# A nanobody against a DUF6878 domain-containing protein

A tryptophan stands out from a helix of the target, a DUF6878 domain-containing protein, with an aspartate and a tyrosine about a turn to either side. This patch, a second helix and nearby loops and strands form the site for a nanobody. Every structure and binding outcome here is computed rather than measured.

Target sequence: MTNPQIDYAAMAAQWRAERETTLKATRTELLAQLRALGINEVTAEYEGYGDSGNVEDVTVQPAEVKLSEALATEVGDFAWSLAYHHHPGFENNEGGYGTMTWDIAADSITLDHADRYVECSHSYDEGL

Starting nanobody: EVQLLESGGGLVQPGGSLRLSCAASGFRLYRSPMSWVRQAPGKGPEWVSGIEINGGNTYYADSVKGRFTISRDNSKNTLYLQMNSLRAEDTAVYYCAKHMYGVFGVDAISYRGQGTLVTVSS

Co-folded model of the target and the binder:
């Protein structure tokens, strides 16, 4: 007797495609809001560790512009979603971190991302 | 450490409703994709529903579409499954599960709780 198998590959492909569509829509909406505030650049720092993660800082240029709490949260959520899209599961185990830099005038985004790993140093000693 | 604790199961008549809860600790629930999986006696595991990170999409197996609703409350770090119009074939142990995409994709469900039993019977 055989049981149906979940097609995780097809499911994963569907989830990735829909995430990309959502990211594009969110990007367009946030871009319009950020431009309306006269913002030229957004920087969001994120970190994942121990199967969890957060966006610690969202800053803008010019620095005197203040984001509402709601907009800052939306930008942080966007940064996390973008990082996760490019590096699924990066928050697990030793984790990873990075910076999203968004040039608002040009509508250009870069991620400077790092994954953490454990490295062991070996040494051998004799005598006193 | 990741911990998941399912609750809200019980005995219910056909056509009834139950709401399952999954209290998560050791991670921010909304930062990872989450699923509900069930296992009926003598059968293999069956994926039931999933929710993407942050405010992302929700997904449902055809067998539960229109009857079940997955949701989460970020302030309580809790995942929910609202089950309506329950049927005998919904009888199973229900687990919530954290996905670990980066190494294994969707099929790498790395953590699940001990489960909560739902029995649908007259």

Numbering is sequential along each chain, without an antibody scheme, and residues are the binder's unless marked as the target's. Each variant is made from and compared with the best design so far, and its changes carry forward only where stated.

## CDR1 and CDR2 against the helices

Is Glu52Pro + Ile53Ala predicted to bind less well than the start?

Prediction: Yes, far less well. Glu52 forms a salt bridge with target Arg19, and Ile53 rests against target Ser81 and Tyr84. The variant cannot be placed reliably, perhaps because it loses both charge pairing and nonpolar bulk.

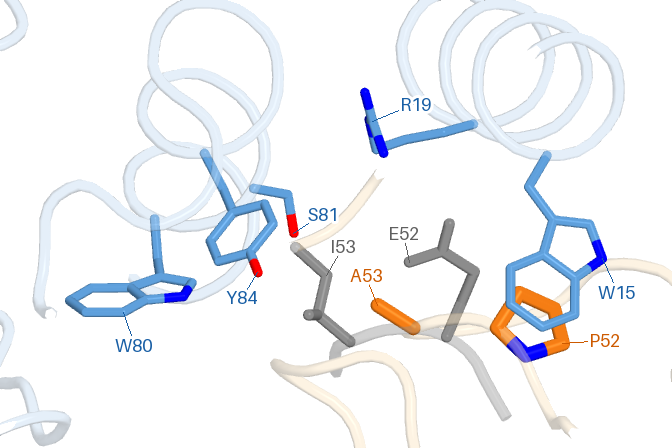
Glu52Pro + Ile53Ala, with old side chains gray, new ones orange, and target residues including Arg19 and Tyr84 blue. In every panel, a dashed line is a polar contact in that particular model; some don't hold up in repeat predictions, and the text doesn't count them.

Is Arg31Leu + Pro33Val + Ile53Pro expected to gain affinity?

Prediction: No, affinity falls sharply. Arg31 pairs with target Asp77 and lies against target Trp80, while Pro33 and Ile53 meet target Tyr84. With all three replaced, no dependable binding arrangement emerges.

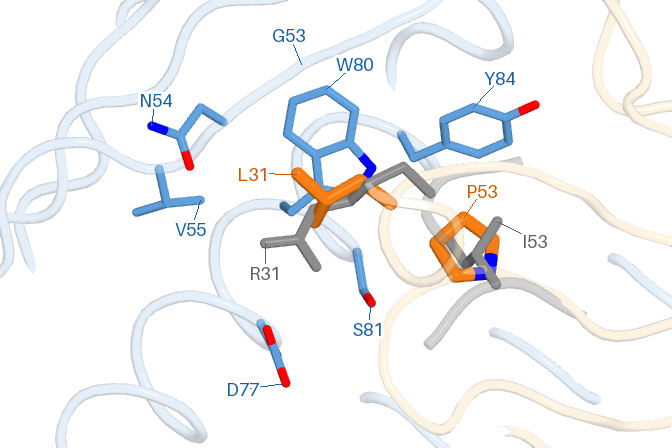
Arg31Leu + Ile53Pro near target Asp77, Trp80 and Tyr84.

If we swap in Tyr30Arg + Glu52Asp + Tyr59Leu, does the modelled hold differ?

Prediction: Yes, it holds on better, and all three changes carry forward. Arg30 turns a glancing contact with target Asp77 into a salt bridge. The shorter Asp52 keeps the bridge to target Arg19 and adds packing and a hydrogen bond with target Trp15. Leu59 gives up a hydrogen bond to target Glu18 but lies against target Gln14 and Trp15.

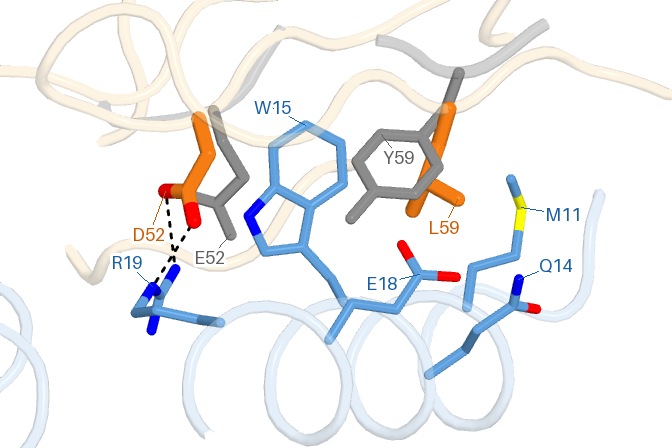
Tyr59Leu + Glu52Asp near target Trp15, Glu18 and Arg19.

Is Arg31Val + Asn54Ser + Asn57Lys predicted to bind less well than the best design so far?

Prediction: Yes, less well. Val31 keeps its backbone hydrogen bond to target Trp80 but cannot pair with target Asp77, and Ser54 loses the hydrogen bond to target Ser81. Lys57's new salt bridge with target Glu18 apparently does not compensate.

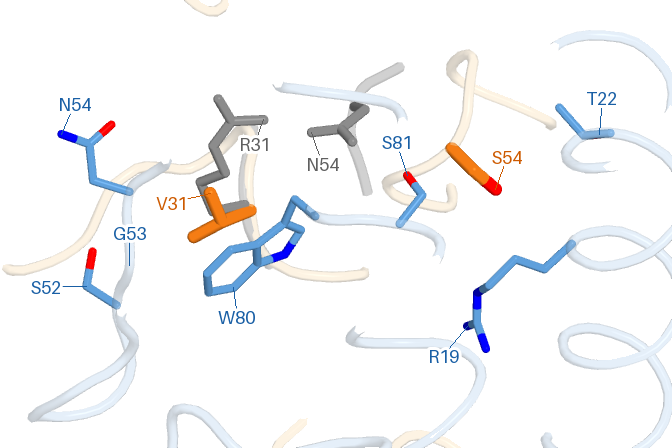
Arg31Val + Asn54Ser near target Trp80 and Ser81.

Does Pro33Val + Asn54Phe raise computed affinity?

Prediction: No, it reduces affinity. Val33 retains target Tyr84 and adds target Trp15. Phe54 trades the hydrogen bond to target Ser81 for broad packing that reaches target Leu23 and Phe78. Extra nonpolar contact may be a poor substitute for that bond or for proline's rigidity.

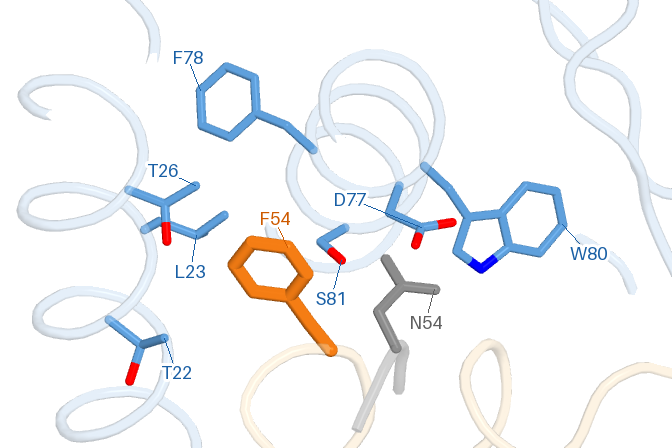
Asn54Phe near target Leu23, Phe78 and Ser81.

With Ile53Thr + Asn54Arg + Asp107Asn, does the modelled grip change?

Prediction: Yes, it weakens greatly, and the binder's placement becomes uncertain. Asp107 has no stable contact to lose, so the likelier cause is disturbing Ile53 and Asn54 where they meet target Ser81.

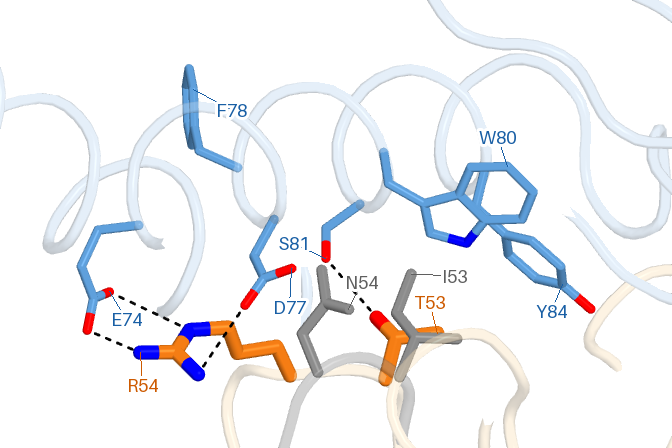
Asn54Arg + Ile53Thr near target Asp77, Ser81 and Tyr84.

Is Pro33Ile + Ile53Pro + Asn57Arg expected to bind less well?

Prediction: Yes, far less well. Ile33 adds contact with target Trp15, and Arg57 exchanges hydrogen bonds for a salt bridge with target Glu18. Pro53 keeps target Tyr84 but loses target Ser81, and its ring may also strain CDR2.

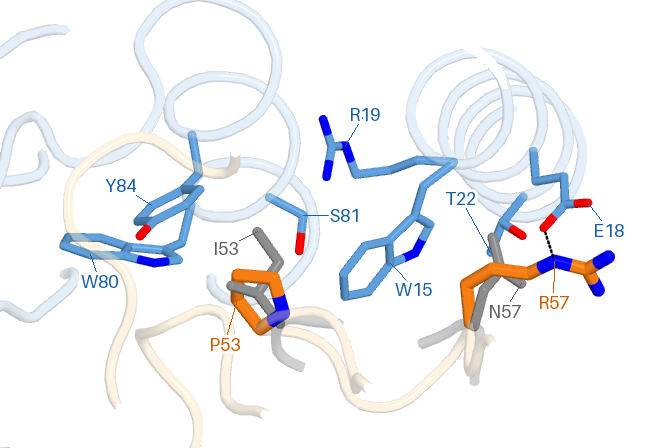
Asn57Arg + Ile53Pro near target Glu18, Ser81 and Tyr84.

Is Arg31Leu + Ile53Pro + Asn54Phe a predicted gain in affinity?

Prediction: No, it is a large loss. Leu31 drops the bridge to target Asp77, Pro53 makes no lasting contact, and Phe54 touches target Ser81 without hydrogen bonding. Several links to one helix disappear together.

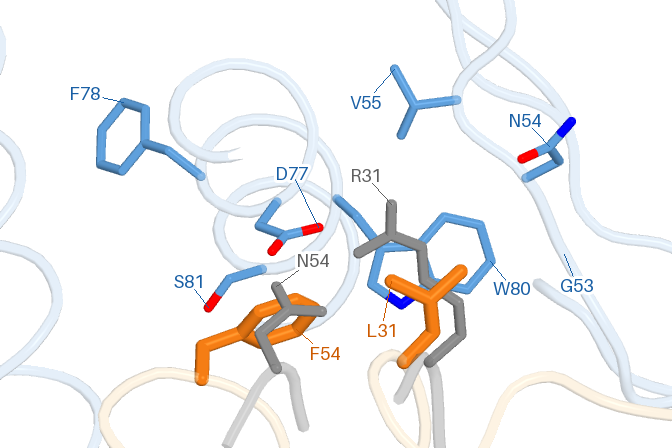
Arg31Leu + Asn54Phe near target Asp77, Trp80 and Ser81.

## CDR3 and its neighbouring loops

If we swap in Arg31Leu + Pro33Val + Tyr101Asp, does the modelled hold differ?

Prediction: Yes, it loosens. Leu31 stays on target Trp80 but loses the polar links to target Asn54 and Asp77, a plausible cost. Val33 adds target Trp15, while Asp101, like the tyrosine, only brushes the loop around target Pro88.

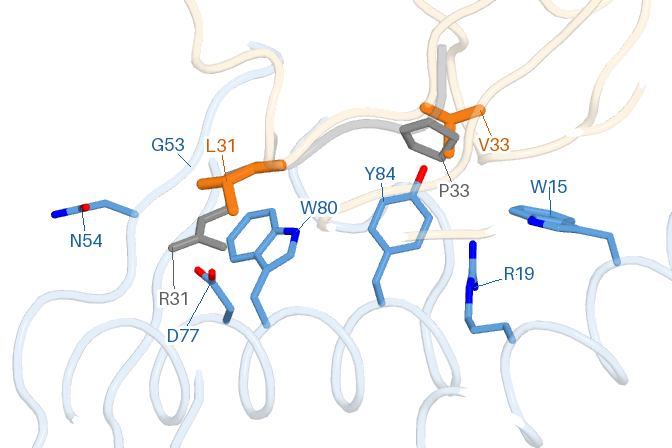
Arg31Leu + Pro33Val near target Trp15, Asp77 and Trp80.

Is Leu29Phe + Asn54Phe + Ala108Gly predicted to bind less well?

Prediction: Yes, much less well, with no trustworthy placement. Phenylalanine cannot reproduce Asn54's hydrogen bond to target Ser81. Leu29 and Ala108 lack consistent target contacts, so any effect of theirs may come through loop shape.

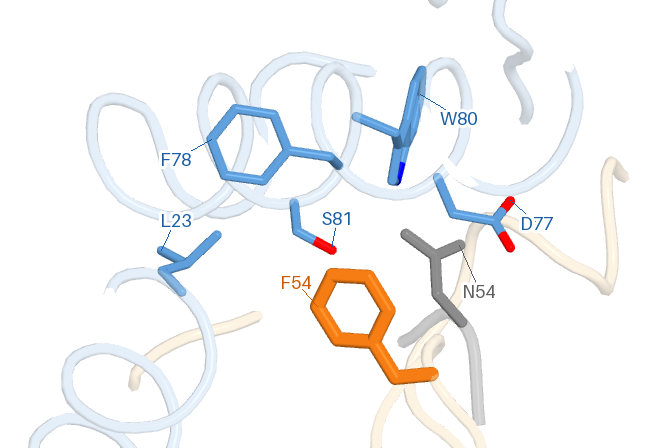
Asn54Phe, overlaid on the earlier design's pose, near target Asp77 and Ser81.

Does Gly50Ala + Tyr101Ala + Asp107Ser raise computed affinity?

Prediction: No, affinity drops. Ala50 and Ala101 settle against target Trp15 and Gly89 respectively, and position 107 stays unengaged. The cost may be indirect: Arg31 loses its hydrogen bond to target Asn54, and Met100 its packing against target Asn92.

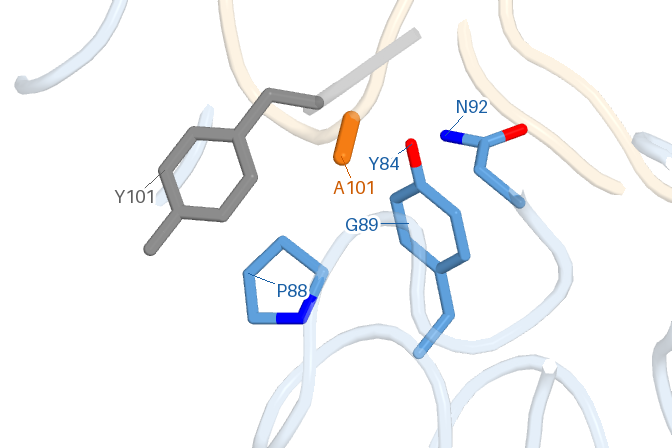
Tyr101Ala near target Pro88, Gly89 and Asn92.

With Arg31Lys + Ile51Val + Tyr111Arg, does the modelled grip change?

Prediction: Yes, it weakens. Lys31 loses the links to target Asn54 and Asp77, suggesting that positive charge alone cannot replace arginine's forked tip. Arg111 trades a hydrogen bond and packing with target Asp51 for a salt bridge, and position 51 of the binder remains peripheral.

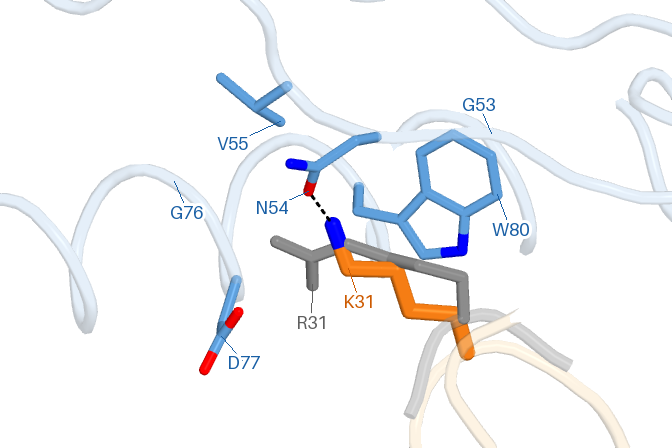
Arg31Lys near target Asn54, Asp77 and Trp80.

Is Gly102Asp + Ile109Val expected to bind less well?

Prediction: No, it binds better, and both changes carry forward. Asp102 replaces a backbone hydrogen bond to target Tyr84 with a salt bridge to target Arg19 and contact with target Pro88. Phe104 now reaches target Tyr8. Charge pairing may explain the gain, though Val109, still without a stable contact, could help indirectly.

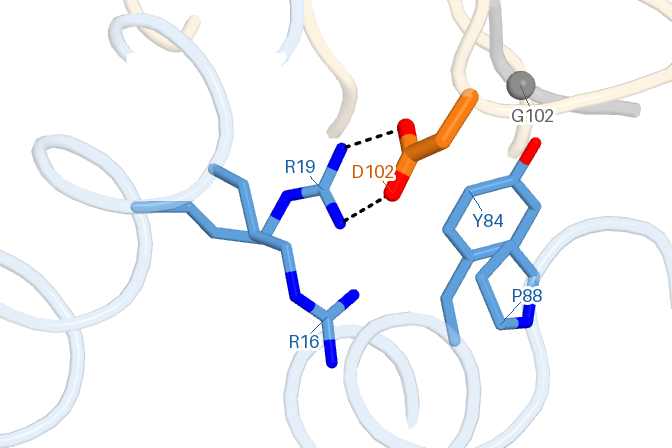
Gly102Asp near target Arg19, Tyr84 and Pro88.

## Around the rim of the site

Is Arg30Tyr + Leu59Tyr + Asp107Glu a predicted gain in affinity?

Prediction: Yes, affinity improves, and all three changes carry forward. Both starting tyrosines return: Tyr30 replaces the salt bridge to target Asp77 with packing and a hydrogen bond, while Tyr59 spreads across target Gln14, Trp15 and Glu18, hydrogen bonding to the last. The longer Glu107 reaches target Ala12.

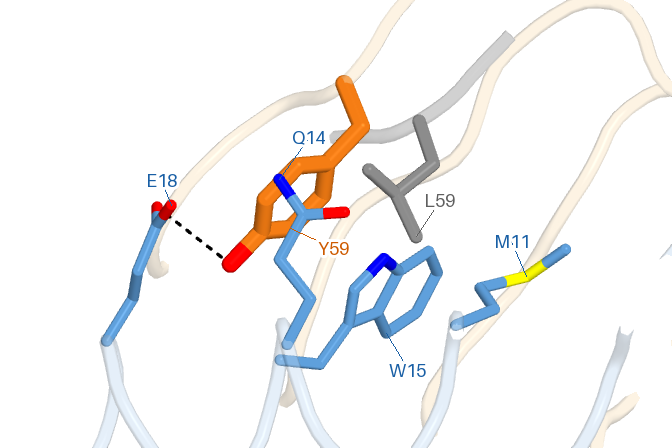
Leu59Tyr near target Gln14, Trp15 and Glu18.

If we swap in Tyr30Ser + Asn57Ser + Tyr101His, does the modelled hold differ?

Prediction: Yes, it loosens, and the binder shifts. Ser30 loses target Asp77, and His101 keeps target Pro88 but loses target Tyr84 and Asn92. Ser57's new hydrogen bond to target Glu18 seems too little to offset this.

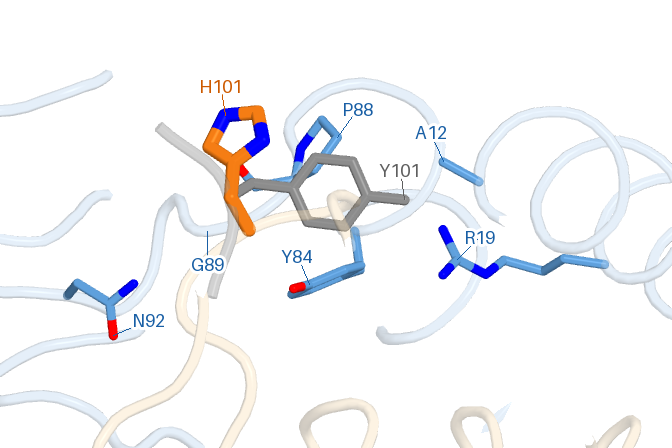
Tyr101His near target Tyr84, Pro88 and Asn92.

Is Tyr30Ser + Tyr101Asp + Glu107Asp predicted to bind less well?

Prediction: Yes, less well, again with a shift in position. Ser30 lets go of target Asp77, Asp101 of target Tyr84 and Asn92, and Asp107 of target Ala12. All three side chains are shorter, so reach may matter.

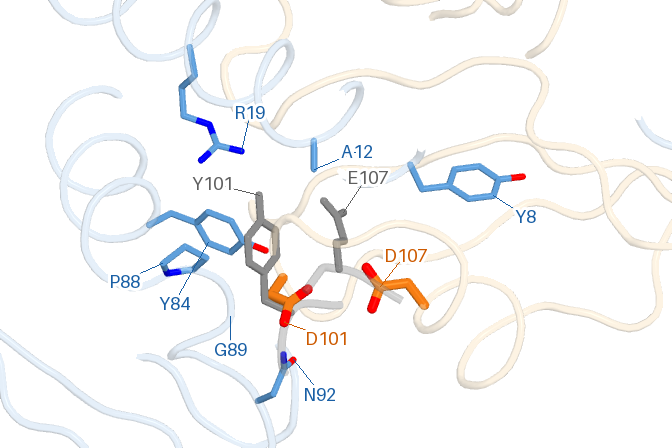
Tyr101Asp + Glu107Asp near target Ala12, Tyr84 and Pro88.

Does Gly26His + Arg31Leu + Ile51His raise computed affinity?

Prediction: No, it reduces affinity. Both histidines only graze the target, like the residues they replace. Likelier causes are Leu31's lost links to target Asn54 and Asp77, and Tyr111's lost hydrogen bond to target Asp51.

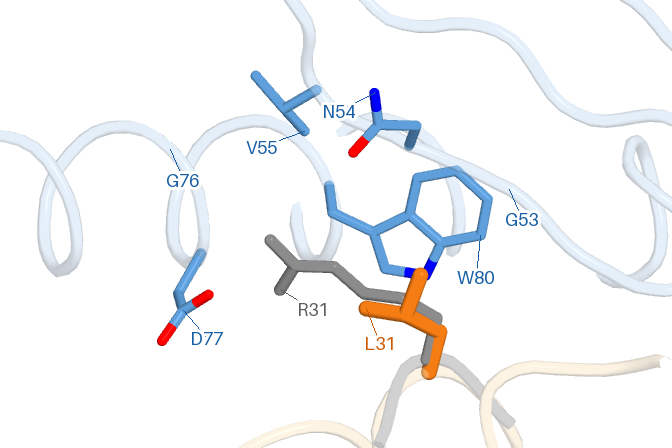
Arg31Leu near target Asn54, Asp77 and Trp80.

## The whole interface

The best design overall comes from the Arg30Tyr + Leu59Tyr + Asp107Glu variant. It differs from the start by Glu52Asp + Gly102Asp + Asp107Glu + Ile109Val and is predicted to bind far better, with a confidently modelled interface.

Best design: EVQLLESGGGLVQPGGSLRLSCAASGFRLYRSPMSWVRQAPGKGPEWVSGIDINGGNTYYADSVKGRFTISRDNSKNTLYLQMNSLRAEDTAVYYCAKHMYDVFGVEAVSYRGQGTLVTVSS

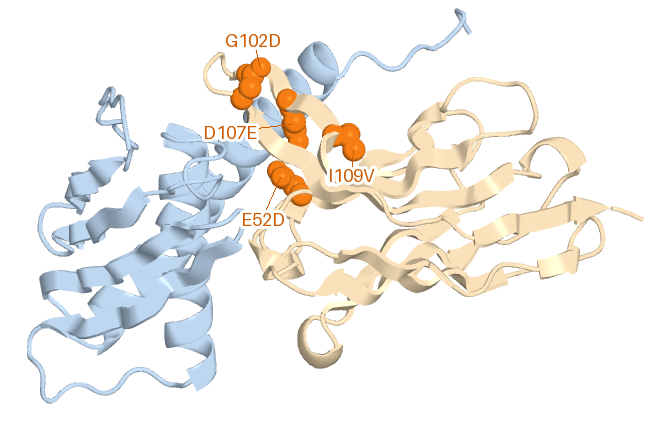
The whole complex, with the target pale blue, the binder pale orange and side chains that differ from the start as orange spheres.

Because changes always come in groups, preferences at single positions are inferences. Along the helix bearing target Trp80, the predictions favor arginine at 31 to pair with target Asp77, proline at 33 and nonpolar isoleucine at 53 against target Tyr84, and hydrogen-bonding asparagine at 54. Position 30 appears to need a side chain long enough to bond with target Asp77, such as tyrosine or arginine.

Around target Trp15 and Arg19, they favor a short acid at 52 and tyrosine at 59, with Trp47, Glu107 and Val109 covering the target's N-terminal stretch. Asp102 belongs to a favored pair of changes, although its salt bridge does not persist in the best design. Tyr101 spans target Tyr84 and Pro88, while Lys98, Met100 and Tyr111 gather at target Asp51.

The predictions argue most strongly against replacing Ile53, since every variant that does so fares far worse. They also disfavor replacing Arg31, even with lysine, altering Pro33, trading Asn54 for bulk, and shrinking Tyr30 or Tyr101.